# Substitutions in a nanobody against an Ada metal-binding domain protein

The target is a bacterial Ada DNA repair metal-binding domain-containing protein.

Target sequence: MWKLLDAQGEPSLSREPGRLGGHRRSKVYGRLDCPAALLALSKGGYRQHRVFFIDEPTAISAGFRPCGRCMVAEYRQWNSENRKQETECSSYHH

Starting nanobody, numbered sequentially along the chain: EVQLVESGGGVVQPGRSLRLSCAASGFRMKHFSTHWVRQAPGKGLEWIGNIYPGGETDYNPSLKSLVTISRDDSTNTLYLQMNSLRAEDTAIYYCARAGDGGPEDEIPGLAYWGKGTLVTVSS

Folding the sequences together gives this model.
């Protein structure tokens, strides 16, 4: 059994290993082989906050954003959608 | 475009407290780690601390007892509270945001910087 985060960001047991990695504190997800994540793991502190997701929709639902370095296309789309949602929210508050 | 604007600097007496502000635009602070960094005259950059999207903080161990970082998501503003100021706390204080990647984007990986605000601690 593998410990993953579910769509609510809660611990869940899975029969499949996660396909994406993440960092709980920064709320960023990325590829398991992301060079920046692997470098951070070698420094030690990153490992205690390392989390895993089954897929991208799960990570996004849990409040994580894609890594802008290893998942550039996904980050650009996320950023565009977040900018649009932020603008709509601002309009309602005025 | 990402912008960070620090304010609240000035001349203060030793032993006093000061709160700096950093107003952010072009991104939501709830999605990125943001940092305070300072540079004293004639010295290099010194990392003060950061706040993560979820609100957790990490501090430079040498400054931990003197500073507090907080954030107001409704105004998209980062704060630095400094207590018991000393002459050696005289510096330009910068607000900076992590790059598009993850937490591995510490100094020098901070991608966006404000222009800084000068704090002078003078008796």
């Amino acid at each position: 059994m593998w410990k993953l985060l579910d769509a609510q960001g809660e611990p869940s047991l899975s029969r499949e290993p996660g396909r994406l990695g993440g960092h709980r504190r920064s709320k960023v997800y990325g590829r398991l082989d992301c060079p920046a994540a692997l470098l951070a793991l070698s420094k030690g502190g990153y490992r205690q906050h390392r989390v895993f997701f089954i897929d991208e929709p799960t990570a996004i639902s849990a409040g994580f954003r894609p890594c802008g370095r290893c998942m550039v296309a996904e980050y650009r789309q996320w950023n565009s959608e977040n900018r649009k949602q932020e603008t709509e929210c601002s309009s309602y508050h005025h | 475009e990402v912008q960070l604007v620090e304010s609240g600097g000035g001349v203060v007496q030793p032993g006093r407290s000061l709160r700096l502000s950093c107003a952010a635009s072009g991104f939501r602070m709830k999605h990125f780690s943001t940092h305070w960094v300072r540079q004293a005259p004639g010295k290099g950059l010194e990392w003060i601390g950061n706040i993560y999207p979820g609100g957790e903080t990490d501090y430079n161990p040498s400054l931990k007892s003197l500073v507090t970082i907080s954030r107001d998501d409704s105004t998209n503003t980062l704060y630095l509270q400094m207590n018991s100021l000393r002459a050696e706390d005289t510096a330009i204080y910068y607000c900076a945001r992590a790059g598009d990647g993850g937490p591995e984007d510490e100094i020098p990986g901070l991608a966006y910087w404000g222009k800084g605000t000068l704090v002078t601690v003078s008796s």

All structures and binding effects described here are computed, and none is measured.

## E56Y and D100K

The starting nanobody is the first reference. Its E56, in CDR2, forms salt bridges with target R24 and R25, while D100, in CDR3, hydrogen-bonds to target Y75 and makes backbone-mediated bonds with R65 and G68. Given E56Y and D100K, the model would expect diminished binding. No reliable pose emerges, but losing acids beside target arginines is a plausible cause.

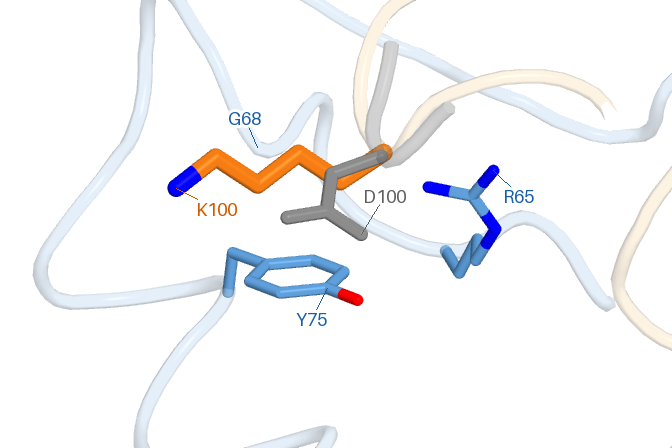
D100K beside target R65, G68 and Y75, with the old side chain gray, the new one orange and target residues blue. In every panel, a dashed line is a polar contact in that particular model; the text goes by what most predictions agree on, which may be fewer bonds.

## F32K

In CDR1, F32 rests against target R65, Y75 and W78. All told, the F32K variant is predicted to bind more weakly. The lysine cannot be placed with confidence, though a flexible cation probably substitutes poorly for a ring among aromatics and an arginine.

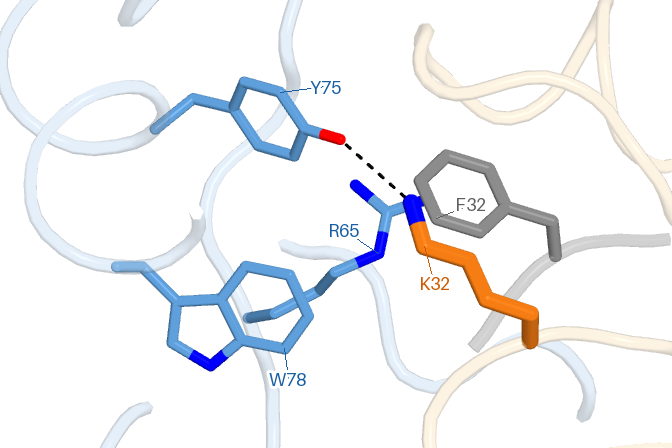
F32K with target R65, Y75 and W78.

## F27E and D100F

Binder F27 grazes target E86, and D100 bonds to target R65, G68 and Y75. What F27E and D100F do to modelled binding is weaken it. The new contacts are uncertain. Phenylalanine lacks the hydrogen-bonding side chain of aspartate, and glutamate might repel target E86, so either could contribute.

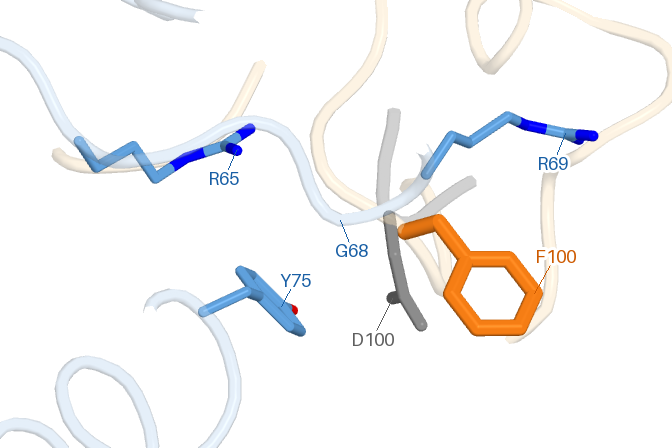
D100F with target R65, G68, R69 and Y75.

## F32D and S33T

Binder F32 lies on target R65, Y75 and W78, while S33 only brushes target S26. Against the target, F32D with S33T makes for a worse predicted binder. The geometry is unresolved, but loss of the ring seems a likelier cause than the added methyl of threonine.

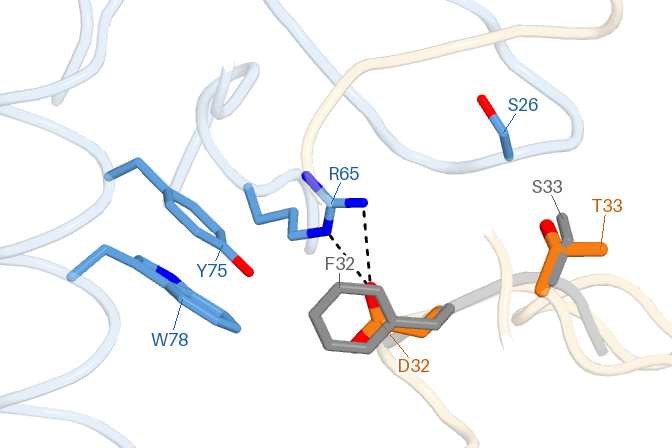
F32D and S33T with target S26, R65, Y75 and W78.

## G54L, D58E and G101I

Binder G54 has no steady contact, D58 forms a salt bridge with target R25, and G101 skims target R65, C67, G68 and R69. Given G54L, D58E and G101I, the model would expect poorer binding. It offers no dependable pose. Bulky replacements for glycine may crowd the loops, although the longer acid could also matter.

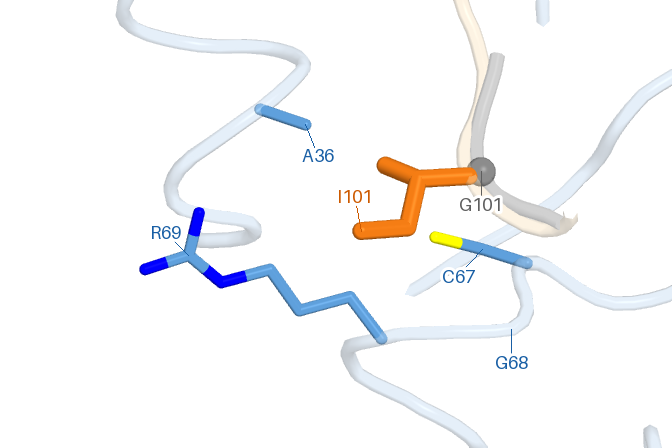
G101I with target A36, C67, G68 and R69.

## R97V

At the base of CDR3, R97 makes only glancing contact with target Y75. All told, the R97V variant is expected to bind more weakly. Its pose is uncertain, and so slight an original contact does not explain the loss. The arginine may instead support the shape of the loop.

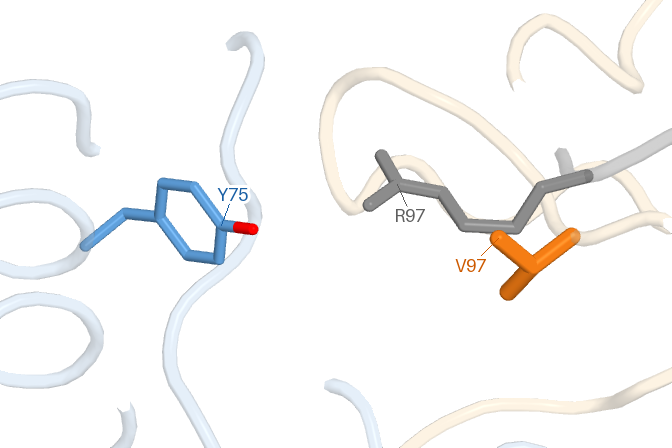
R97V with target Y75.

## E56D

Binder E56 pairs with target R24 and R25 and also lies along R25. What E56D does to predicted binding is leave it about as is. The shorter aspartate keeps only the salt bridge to R25, which suggests that the reach to R24 is dispensable. The substitution is not carried forward.

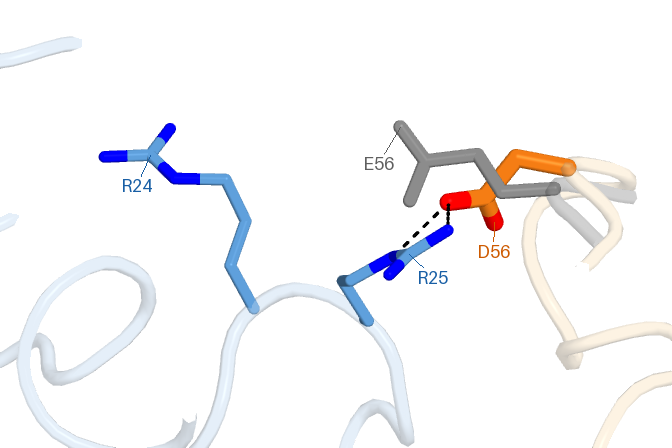
E56D with target R24 and R25.

## R28G, Y52P and D58S

Binder R28 leans on target E86, while Y52 and D58 meet target R25 through packing and a salt bridge, respectively. Together, R28G, Y52P and D58S make for a worse binder in the model. No clear arrangement results. R25 presumably loses both partners, and proline may also distort CDR2.

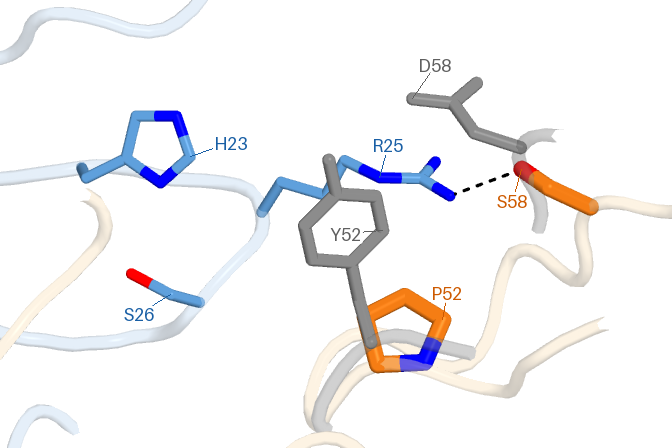
Y52P and D58S with target H23, R25 and S26.

## F27L, Y52I and D58G

In the reference, F27 scarcely reaches target E86, and Y52 and D58 hold target R25. Given F27L, Y52I and D58G, the model would expect greatly diminished binding. The contacts cannot be assigned, but this further loss on replacing both ring and acid points to the importance of the cluster around R25.

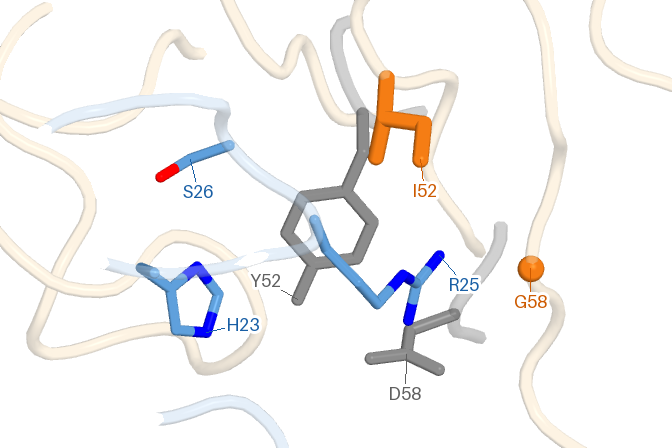
Y52I and D58G with target H23, R25 and S26.

## D100L

Binder D100 sits against target G68 and Y75, hydrogen-bonding to both and to R65. All told, the D100L variant binds more weakly in the prediction. Although its pose is unsettled, this lone substitution implicates the aspartate itself, probably because leucine offers bulk without a polar group.

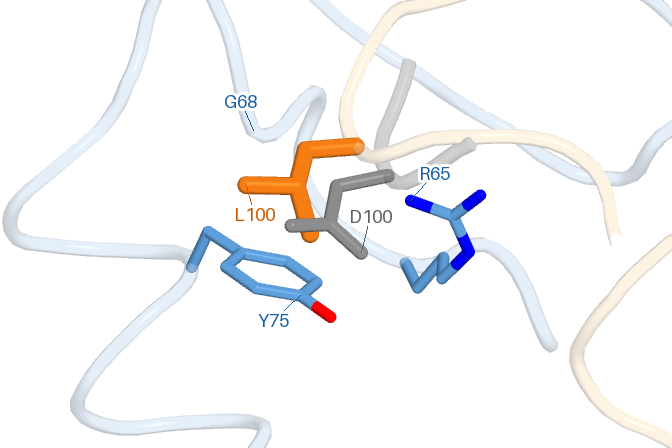
D100L with target R65, G68 and Y75.

## R28Y and F32L

Binder R28 contacts target E86, and F32 nestles among target R65, Y75 and W78. What R28Y and F32L do to computed binding is weaken it sharply. No trustworthy structure is obtained. Hydrophobicity without a ring may not suffice at position 32, but the effect of R28Y cannot be separated.

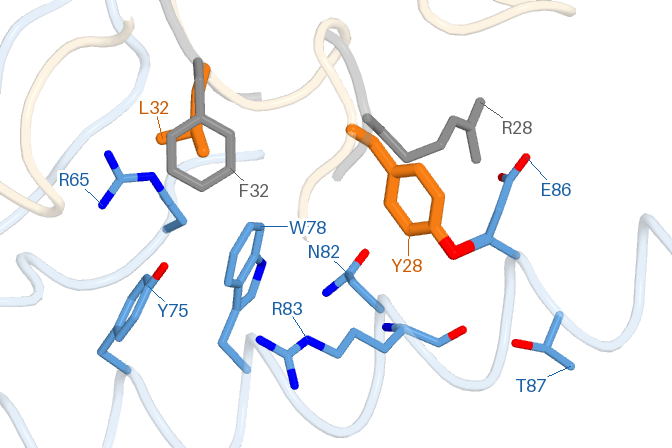
R28Y and F32L with target residues including R65, Y75, W78 and E86.

## D58L and D100L

Binder D58 pairs with target R25, and D100 bonds to target R65, G68 and Y75. Against the target, D58L with D100L makes for a worse predicted binder. Neither leucine is reliably positioned. Since D100L is already unfavorable alone, the result says little about position 58.

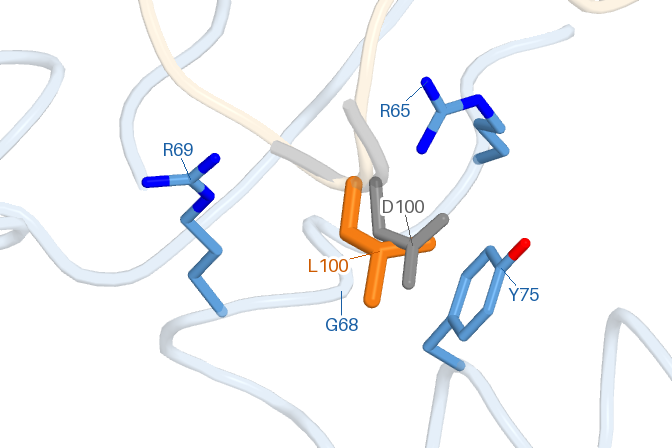
D100L with target R65, G68, R69 and Y75.

## P103E and E104D

In CDR3, P103 rests on target H23 and Y46, and E104 on target A36. Given P103E and E104D, the model would expect essentially unaltered binding. E103 now meets target A40 and Y46, D104 just reaches target R69, and binder R28 leaves target E86. This part of the loop appears able to trade contacts, and the reference stays the same.

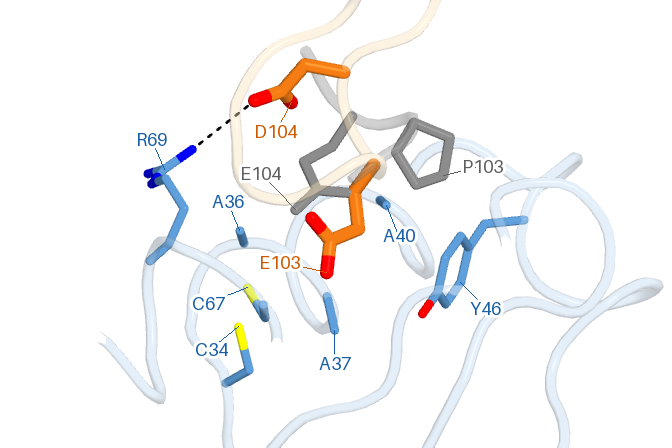
P103E and E104D with target residues including A36, A40, Y46 and R69.

## F32R

The ring of binder F32 contacts target R65, Y75 and W78. All told, the F32R variant is computed to bind more weakly. Its placement is unclear. Arginine can stack on aromatics, but like lysine it would bring positive charge near R65, and every replacement tried here is consistent with a preference for phenylalanine.

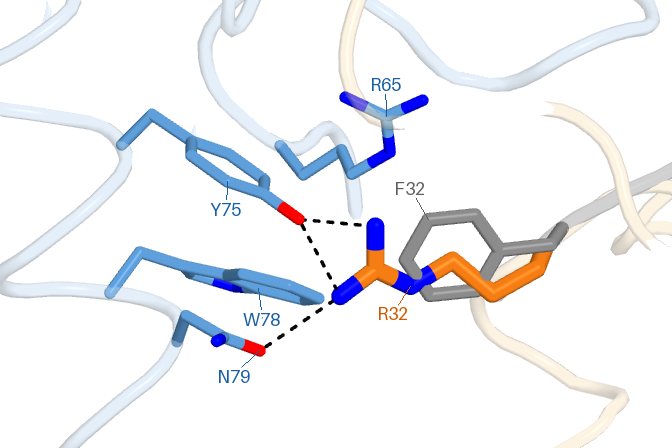
F32R with target R65, Y75, W78 and N79.

## F27N, E56S and G99Y

Binder F27 and G99 lightly touch target E86 and R65, respectively, while E56 bridges target R24 and R25. What F27N, E56S and G99Y do to expected binding is weaken it. Without a firm pose, the lost charge, crowding at position 99 and disturbance of CDR1 all remain possible causes.

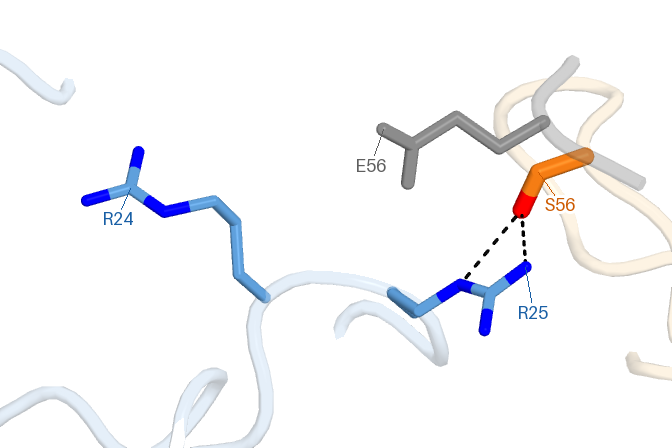
E56S with target R24 and R25.

## H31F and S33D

Binder H31 lies on target W78, hydrogen-bonds to N82 and makes a backbone hydrogen bond with R65. Binder S33 grazes target S26. Together, H31F and S33D make for a better predicted binder, which becomes the reference.

F31 keeps the backbone bond and packs against both W78 and N82, while D33 presses on S26 and hydrogen-bonds to it. Binder R28 also gains contact with target R83 and K84. A less polar ring may suit the tryptophan on this helix, but either substitution could supply the gain.

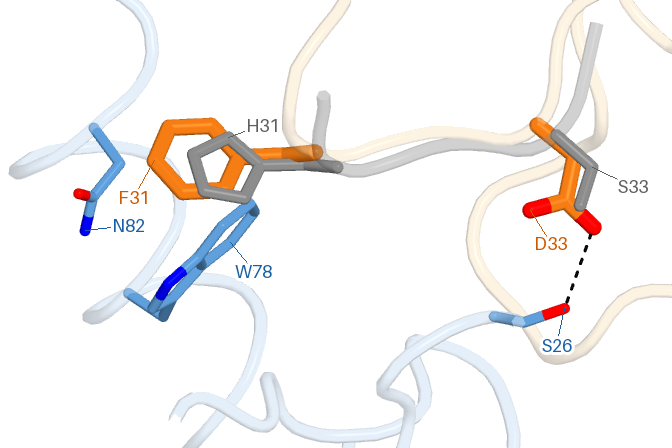
H31F and S33D with target S26, W78 and N82.

## G102P

In CDR3, G102 makes only faint contact with target V28 and C67. Given G102P, the model would expect improved binding, and the variant becomes the reference. Proline settles against target A36, A37 and Y46, and binder framework residue D73 gains a backbone hydrogen bond with target Q85. The ring probably covers nonpolar surface that glycine leaves open, and it may stiffen the loop.

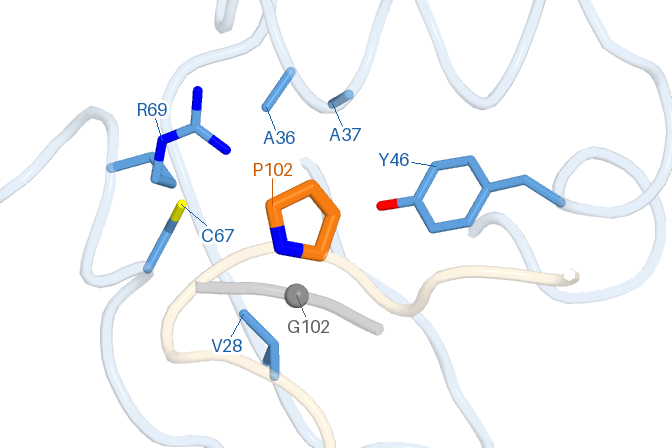
G102P with target residues including V28, A36, A37 and Y46.

## G99I

Binder G99 only skims target R65. All told, the G99I variant is predicted to bind far more weakly, and it is not retained. Isoleucine contacts target R69, but the bond between binder D73 and target Q85 disappears. These changes hardly explain so large a loss. CDR3 may need the small size or backbone freedom of glycine, which would also fit the variant containing G99Y.

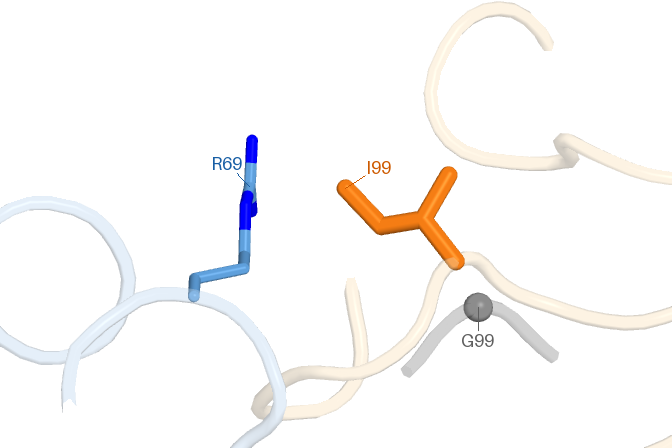
G99I with target R69.

## D33S, P102F and E106G

In the reference, D33 hydrogen-bonds to target S26, P102 lies on target A36, A37 and Y46, and E106 has no persistent contact. What D33S, P102F and E106G do to predicted binding is strengthen it, and all are kept.

F102 reaches into a pocket formed by target strand residues G22, H23, V28, Y29 and G30, helical A37 and Y46, and loop residues C34 and C67. The restored S33 merely brushes S26, G106 has no steady partner, and binder D73 loses its bond to target Q85. Burial of the large ring is the likeliest source of the gain, although no variant isolates it.

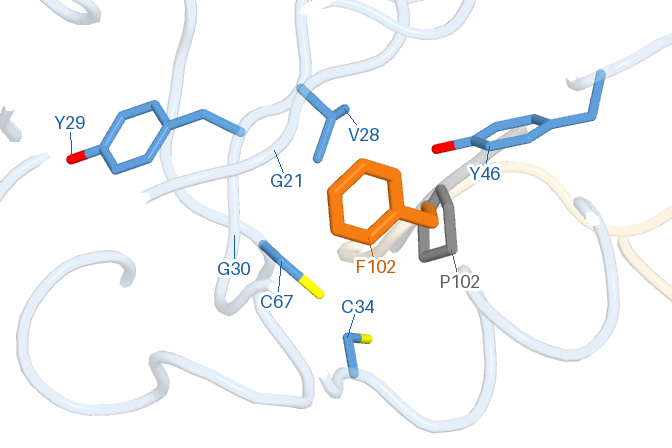
P102F with target residues including V28, Y29, C34, Y46 and C67.

## H31F, G102F and E106G in combination

This last variant is the best overall and differs from the start by H31F, G102F and E106G. It is predicted to bind far better than the starting nanobody, with moderate confidence in the modelled interface.

Final sequence: EVQLVESGGGVVQPGRSLRLSCAASGFRMKFFSTHWVRQAPGKGLEWIGNIYPGGETDYNPSLKSLVTISRDDSTNTLYLQMNSLRAEDTAIYYCARAGDGFPEDGIPGLAYWGKGTLVTVSS

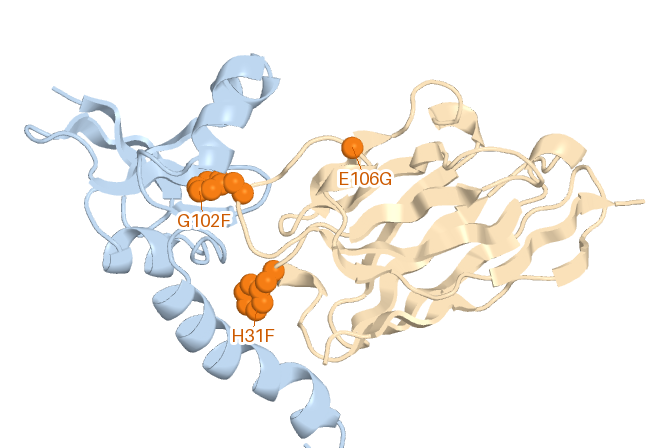
The final complex, with the target pale blue, the binder pale orange and side chains that differ from the start as orange spheres.

The predictions favor aromatic packing supported by acids that face the basic residues of the target. Phenylalanine at binder position 32 covers target R65, Y75 and W78. Phenylalanines at 31, against target W78 and N82, and at 102, in the pocket beside target V28 and Y46, also appear suitable, though each is tested only alongside other substitutions.

Among the polar contacts, the predictions favor binder D100 for its hydrogen bonds, and Y52, D58 and either acid at 56 around target R25. Binder E104 and D105 add salt bridges to target R69 and K43 in the final model, although positions 103 and 104 tolerate some change. The modelled results argue against charge at binder position 32, hydrophobic or basic residues at 100, stripping away the partners of target R25, and exchanging binder R97 for valine or G99 for a bulky residue, even though both scarcely touch the target.